A nanobody against an Actinomadura luciferase domain-containing protein

A lone tryptophan, carried on a loop, was the only aromatic residue at this site on a luciferase domain-containing protein from Actinomadura. The rest of the site was helical, with leucines, alanines and serines, a valine, a glycine and two basic residues. All structures and effects on binding described here were computed, and none was tested by experiment.

Target sequence: MADTAGENGGRLLEQVGSWPDVAVVRADCGLGSALAADGRQVLHLHGGDEAEFRLTRPVLERLGAALAGSGRVRVRPGGEWVAVRLDTDSDMALALSLTSVALKATTGTRAPSPCGALADVPG

Starting nanobody: QVQLVESGGGLVQPRGSLRLSCAASGFTVNNFIVSWYRQAPGKEREMVSTILPGTDSANYSDSVKGRFTISRDNAKNTVYLHMNSLKPEDTAVYYCNAAVDPDGPWGQGTQVTVSS

Predicted starting complex, target first:
Amino acid sequence: MADTAGENGGRLLEQVGSWPDVAVVRADCGLGSALAADGRQVLHLHGGDEAEFRLTRPVLERLGAALAGSGRVRVRPGGEWVAVRLDTDSDMALALSLTSVALKATTGTRAPSPCGALADVPG
Amino acid sequence: QVQLVESGGGLVQPRGSLRLSCAASGFTVNNFIVSWYRQAPGKEREMVSTILPGTDSANYSDSVKGRFTISRDNAKNTVYLHMNSLKPEDTAVYYCNAAVDPDGPWGQGTQVTVSS
């Protein structure tokens, strides 16, 4: 199980990186890899066992309770990013769907809010 | 061919019940976030309920919470909206969507009419 967790992050990025009009790039927080569309980073993968998705406030108003109630997604108060550990096949299905949601939700946005890695780093 | 088809609407008395179906073909519905939306005449389309892939975790708008239940039958590749205690204000065309995109594209939907 521990050996496959790091592999799941790579598999997620390999799969979604093949989608049209996106690119795998270095995360703009400085930690790991990201998926970007039109210069907007929507997915961050910092260590291979957890992915973060930028969903924006309007999406979190609609989905946040279901995501938080699942027990599989961390939703921080006031944030626009959610985190999913990539442990199971169900986690991977959720991650694929959240990638699609994030790509649609961030269309036309400009400056990203900090992901969880930046928001938690002191000073 | 990938599509979601809504069905199960109809005319119902107040406090009545209906079950709507969102049948998927060409893909596995349990791999997607699936939402029900509705649009009444002269109003904006609004999200009603959402179910997550791989779990029974669900969300409901305040206007339907406690009265509606979303569920998924993986063997039938279908998501349901179980509507109870129906009110005239629930009258709308109901749509399902696997992309959580309020701008579409949308199918034909299924009409629910609750008599006054």

Numbering runs sequentially along each chain, with no antibody scheme. Each mutant was made from the best design so far, called the parent.

The first mutant changed the binder's Pro53 to Ile, in CDR2, where the proline rested on target Ala93 and Leu94. The predicted call was worse. No reliable binding arrangement emerged. Isoleucine is also hydrophobic, so the proline's compact ring or its restraint of the loop probably mattered.

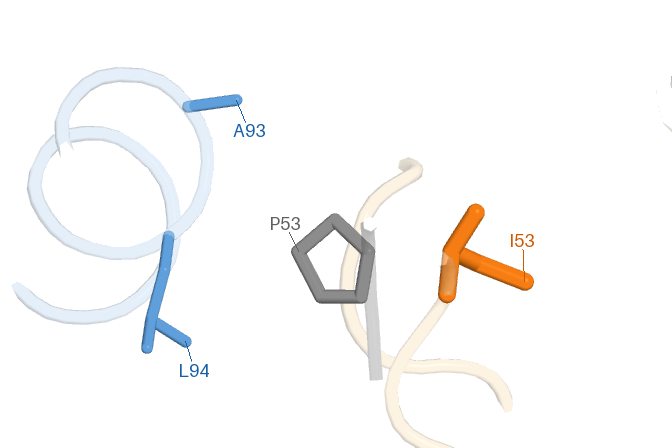
Pro53 to Ile beside target Ala93 and Leu94, with the old side chain gray, the new one orange and target residues blue. The close-ups each come from a single predicted structure, whose polar contacts are dashed; some don't hold up in repeat predictions, and the text doesn't count them.

The same proline, against target Ala93 and Leu94, was next replaced in Pro53 to Arg. This variant's predicted affinity was far lower than the parent's. The model could not place it convincingly, and a long, charged side chain likely suited this nonpolar spot even less than isoleucine.

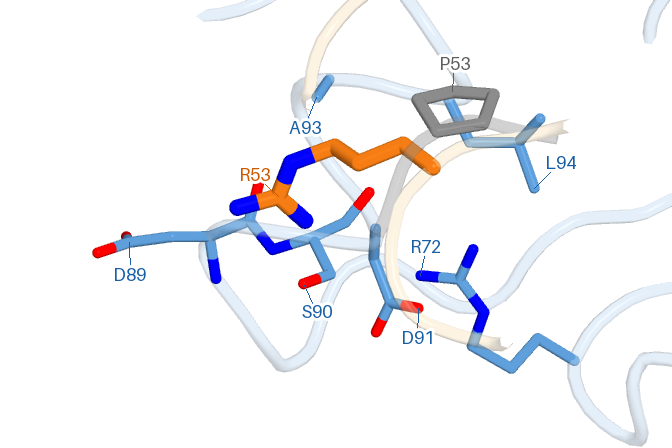
Pro53 to Arg, overlaid on the parent's pose, near target Ser90, Ala93 and Leu94.

In CDR3, Gly104 to Trp replaced a binder residue that only grazed target Lys104. Checked in silico, it looked like an upgrade and became the parent. The tryptophan itself still only brushed that lysine, but binder Ala99 and Asp101 gained backbone hydrogen bonds to target Ser97 and Ser100. Binder Pro102 reached target Leu103, while binder Val100 left target Leu63. The benefit may have come indirectly, from reseating the loop.

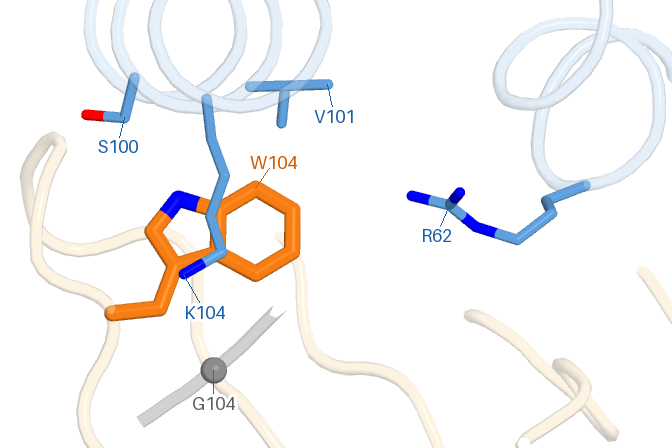
Gly104 to Trp, with the old binder overlaid on the new pose, near target Ser100, Val101 and Lys104.

Ile33 to Val was paired with Asp101 to Thr. The CDR1 isoleucine lay against target Leu94, Ser97 and Leu98, with a backbone hydrogen bond to Ser97; the aspartate had one to target Ser100. Under this pair, predicted affinity held about steady, and the parent stayed. Both bonds survived, as backbone bonds can when side chains change. The valine now leaned on target Val101, and added contacts from binder Asn59 and Val100 may have offset its lost packing.

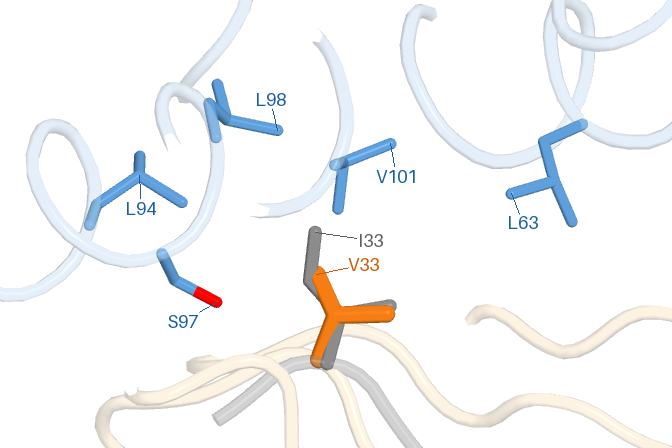
Ile33 to Val among target Leu63, Leu94, Ser97, Leu98 and Val101.

Asn31 to Ile came with Pro53 to Phe. The binder's asparagine skimmed target Ala93, and its proline met target Leu94. What the pair produced was much weaker predicted binding, with no dependable complex. Neither replacement was tested alone, though the result fitted the earlier preference for proline.

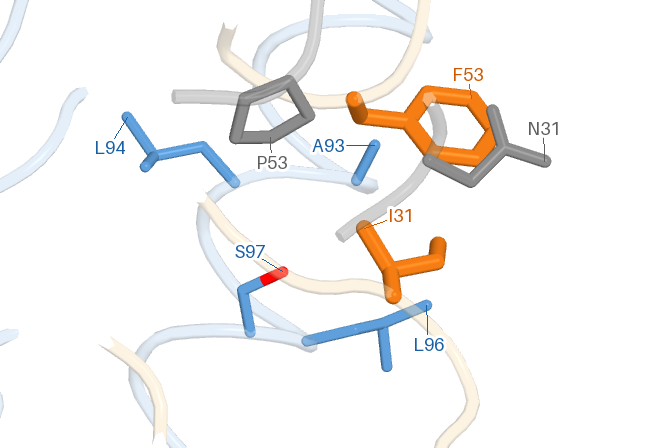
Pro53 to Phe and Asn31 to Ile near target Ala93, Leu94 and Ser97.

Thr50 to Gly removed a CDR2 side chain that sat against target Leu63. The computed call was far worse. The mutant found no settled position, perhaps because glycine left the leucine uncovered and loosened the binder's strand.

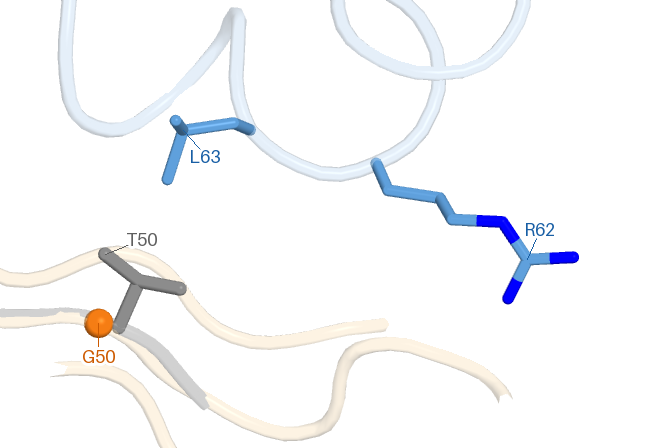
Thr50 to Gly beside target Arg62 and Leu63.

Thr50 to Lys lengthened that same neighbor of target Leu63. Relative to the parent, predicted affinity was much lower. Again no trustworthy arrangement appeared. Lysine would bring positive charge beside the leucine and near target Arg62, so the position seemed to need a small, neutral side chain.

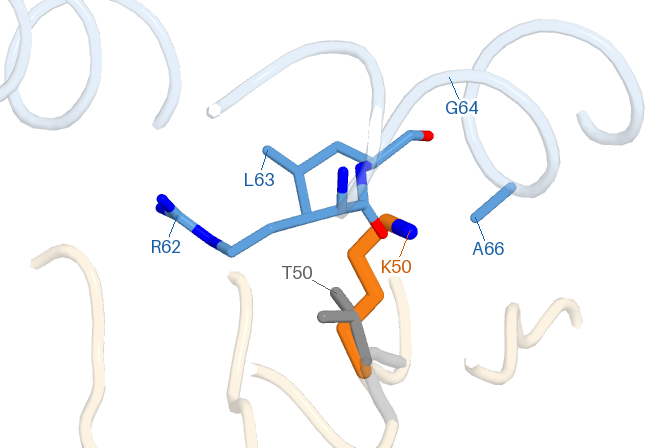
Thr50 to Lys, overlaid on the parent's pose, near target Arg62, Leu63 and Ala66.

Ser57 to Phe altered a CDR2 residue that touched target Ser70 and hydrogen bonded to the backbone of target Ala66. In silico it looked like a downgrade. The ring spread over target Ala66, Gly69 and Ser70 but could not keep the hydrogen bond. Broader contact apparently did not repay the loss of the hydroxyl.

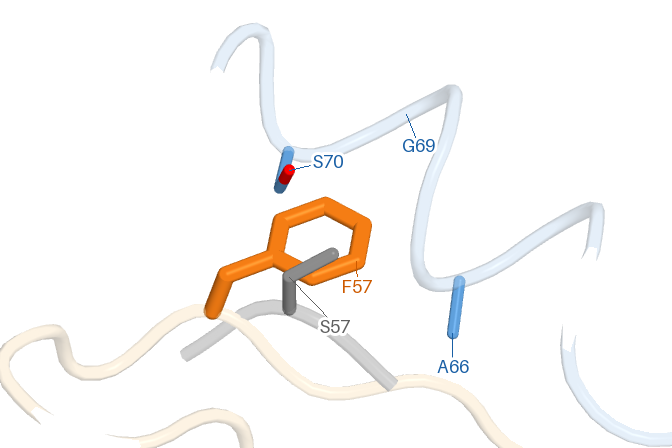
Ser57 to Phe against target Ala66, Gly69 and Ser70.

Leu52 to Arg changed the CDR2 residue covering target Ala66 and Leu67. With it, expected affinity fell sharply. The model offered no convincing complex, plausibly because a charged group is costly to bury against two nonpolar residues.

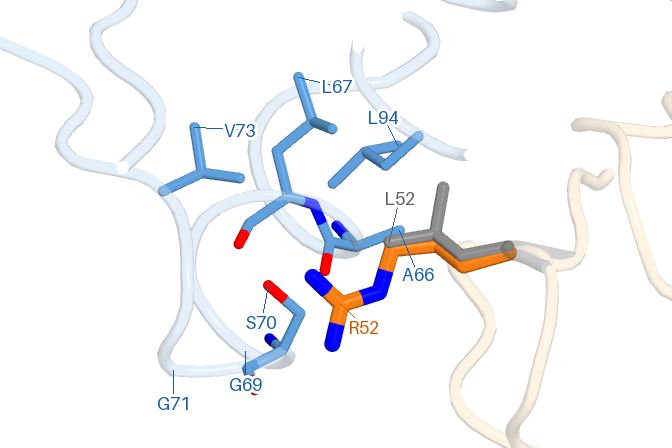
Leu52 to Arg, overlaid on the parent's pose, near target Ala66, Leu67 and Leu94.

Leu52 to Phe offered target Ala66 and Leu67 an aromatic ring instead. The modelled result was much weaker binding. The ring moved to target Ser70 and the binder shifted, making new contacts elsewhere but losing the backbone bonds from its Ala99 and Asp101 to target Ser97 and Ser100. Shape, as well as hydrophobicity, seemed to count here.

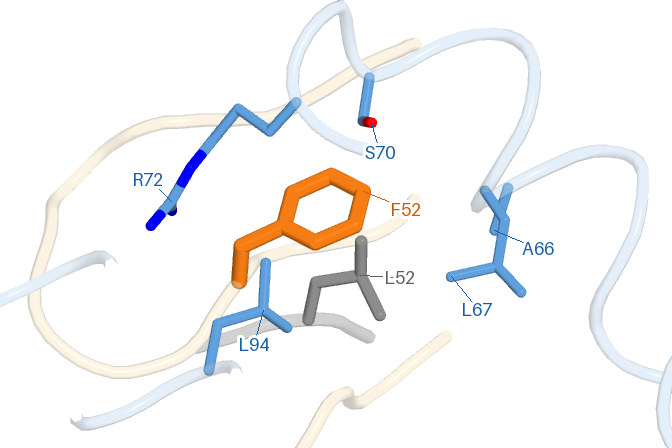
Leu52 to Phe near target Ala66, Leu67 and Ser70.

Asn59 to Leu was combined with Trp104 to Ile. The CDR2 asparagine hydrogen bonded to the backbone of target Arg62 and touched target Ala66, while the tryptophan brushed target Lys104. The prediction came out far worse, without a credible placement. Leucine cannot make that side-chain bond, but removing the helpful tryptophan could also have been responsible.

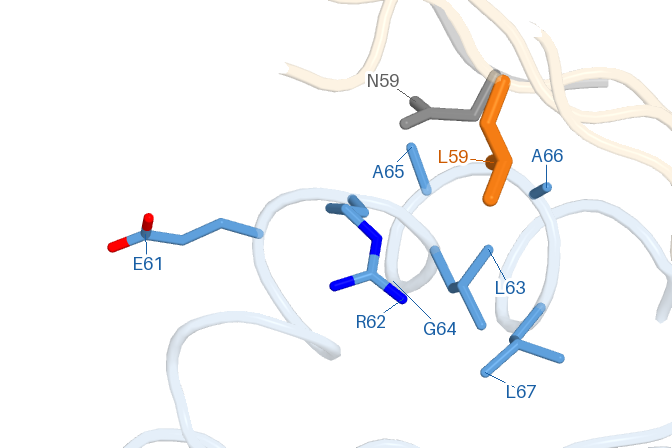
Asn59 to Leu, overlaid on the parent's pose, near target Arg62, Leu63 and Ala66.

Ala58 to Thr modified a CDR2 residue in only glancing contact with target Ala66. This variant's predicted affinity was far higher, and it became the parent. The threonine made equally little contact, so the interface did not explain the gain. Threonine favors extended strands and might have steadied its bonding neighbors, binder Ser57 and Asn59.

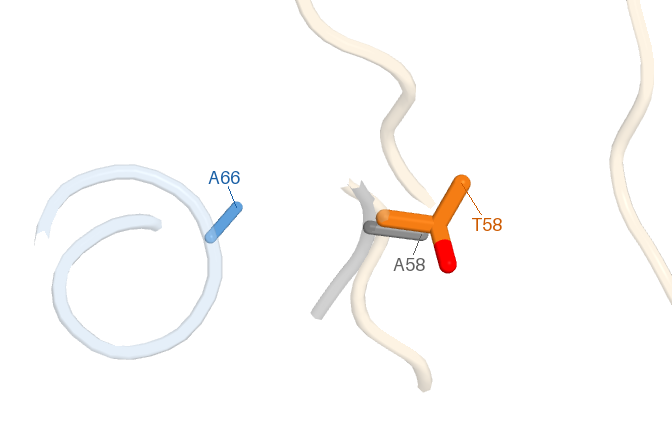
Ala58 to Thr beside target Ala66.

Thr58 to Gly accompanied Ala99 to Leu. The binder's threonine skimmed target Ala66, and its alanine lay against target Ser97 with a backbone bond to it. On computation, the pair looked like a severe downgrade. No reliable complex formed; glycine may have slackened CDR2, leucine may have crowded the target helix, or both.

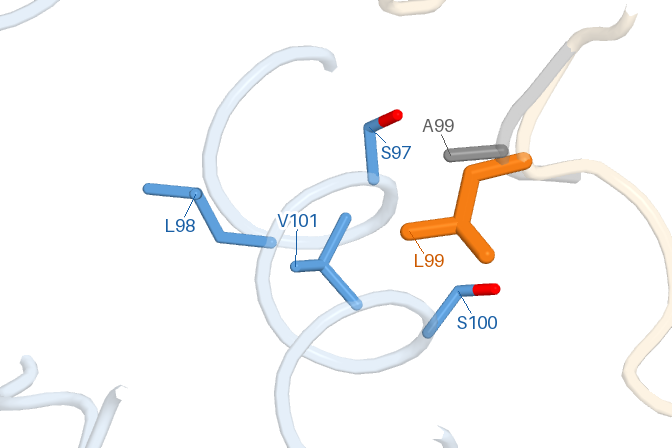
Ala99 to Leu, overlaid on the parent's pose, near target Ser97, Leu98, Ser100 and Val101.

Ala99 to Pro and Asp101 to Met changed the CDR3 residues whose backbones bonded to target Ser97 and Ser100, respectively. Under these replacements, predicted affinity went up, and the mutant became the parent. The proline lay on target Ser97 and Val101, its backbone now bonding to Ser100. The methionine met target Ser100 and the loop tryptophan, Trp19. Binder Trp104 gained a hydrogen bond to target Ser100 and contact with Val101 and Lys104, while binder Pro102 withdrew from target Trp19, Leu103 and Lys104. A stiffer loop and methionine's fit against an aromatic ring could both have helped, but their shares were not separated.

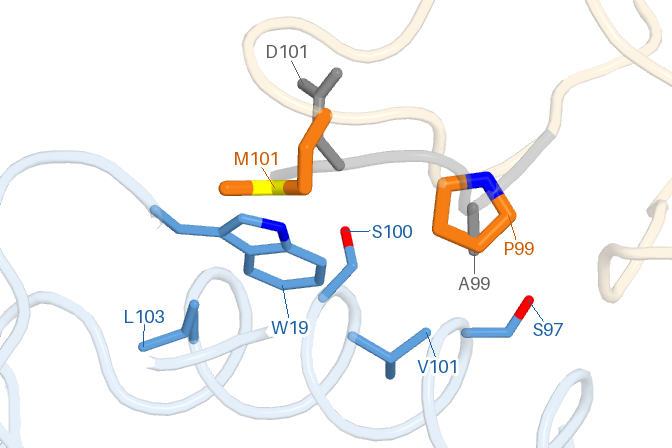
Ala99 to Pro and Asp101 to Met near target Trp19, Ser97, Ser100 and Val101.

Ile33 to Asn replaced a binder residue that now touched target Leu63, Leu94, Ser97 and Leu98 and kept its backbone bond to Ser97. It produced much weaker predicted binding and no well-defined complex. An amide among leucines probably lacked hydrogen-bonding partners, whereas nonpolar valine had been tolerated in a double mutant.

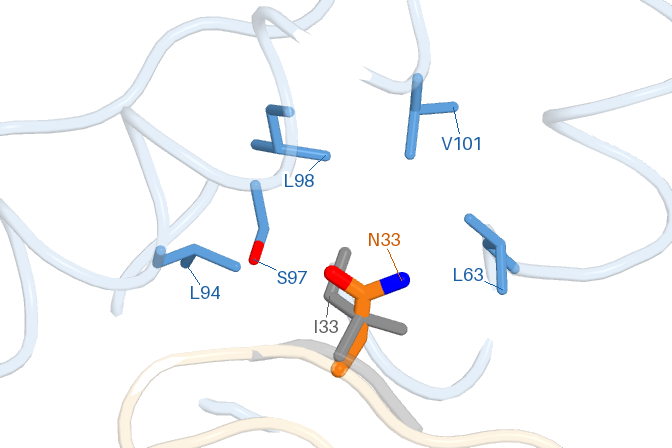
Ile33 to Asn, overlaid on the parent's pose, among target Leu63, Leu94, Ser97 and Leu98.

Phe32 to Ile changed a CDR1 residue that hardly reached target Ser97. The predicted call was far worse. The isoleucine met target Ala93, but the binder moved: its Ile33 lost the bond to target Ser97, and its Ser57 and Asn59 lost their packing against target Ser70 and Ala66. The phenylalanine had probably supported the loop's shape.

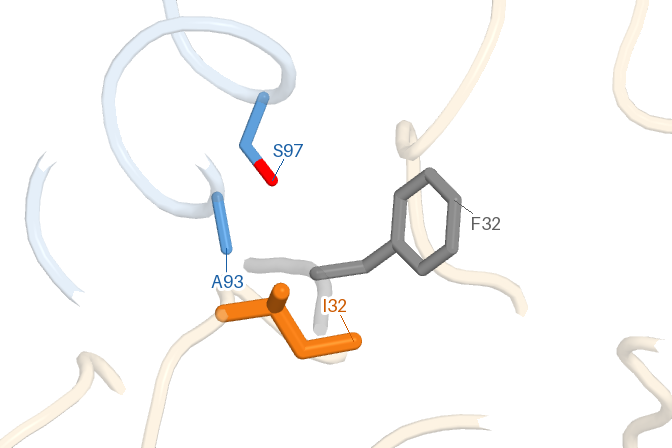
Phe32 to Ile near target Ala93 and Ser97.

Thr50 to Arg returned to the binder's contact with target Leu63. Computed affinity was far lower than the parent's, and the placement was uncertain. As with lysine, bulk and positive charge near target Arg62 were likely causes.

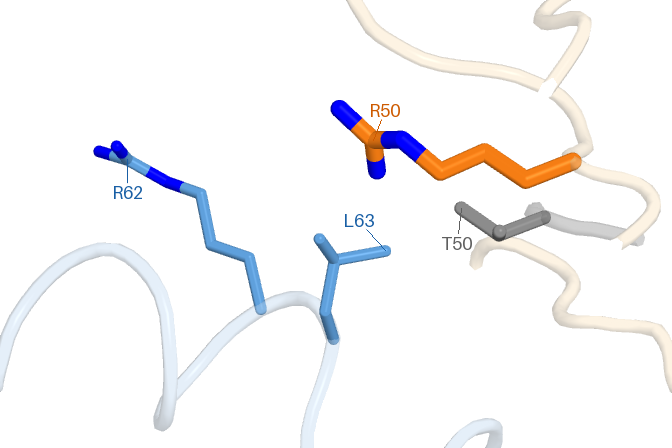
Thr50 to Arg beside target Arg62 and Leu63.

Leu52 to Met was joined by Thr58 to Lys. The binder's leucine covered target Ala66 and Leu67, and its threonine grazed Ala66. In silico, this looked like a large downgrade. Methionine kept both contacts, while lysine made no lasting one. Binder Asn31 gained target Ala93, and binder Ile33 lost target Leu98. Giving up the favorable threonine was a plausible cause, although the methionine could not be cleared.

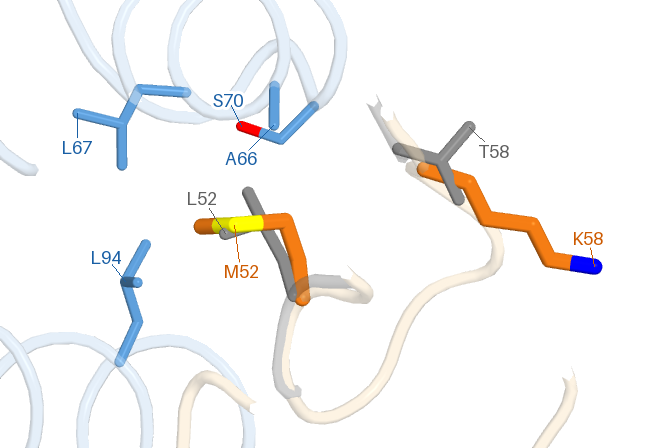
Leu52 to Met and Thr58 to Lys near target Ala66, Leu67 and Ser70.

The best design overall carried Ala58 to Thr, Ala99 to Pro, Asp101 to Met and Gly104 to Trp. Its modelled interface was well defined, and it was predicted to bind far better than the starting nanobody.

Final nanobody: QVQLVESGGGLVQPRGSLRLSCAASGFTVNNFIVSWYRQAPGKEREMVSTILPGTDSTNYSDSVKGRFTISRDNAKNTVYLHMNSLKPEDTAVYYCNAPVMPDWPWGQGTQVTVSS

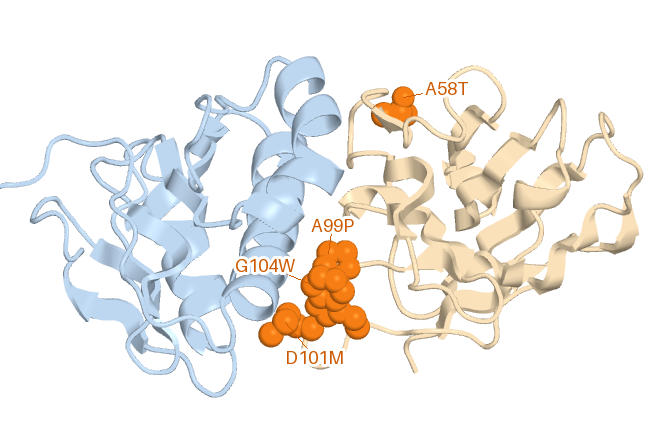
The final complex, with the target pale blue, the binder pale orange and side chains that differ from the start as orange spheres.

For this target, the predictions favored closely fitted, uncharged side chains over the helical leucines: binder Ile33 against target Leu63, Leu94 and Leu98, Thr50 against Leu63, Leu52 against Ala66 and Leu67, and Pro53 against Ala93 and Leu94. They favored small polar residues at binder positions 57 and, less certainly, 59, to bond with the target backbone. In CDR3, they favored Pro99 and Met101 together with Trp104, covering target Trp19, Ser97, Ser100, Val101 and Lys104. Binder Phe32 and Thr58 were worth keeping despite their scant contact. The changes to avoid, by these predictions, were positive charge at binder positions 50, 52 and 53, glycine at 50, a polar amide at 33, and aromatic bulk at 52 or 57.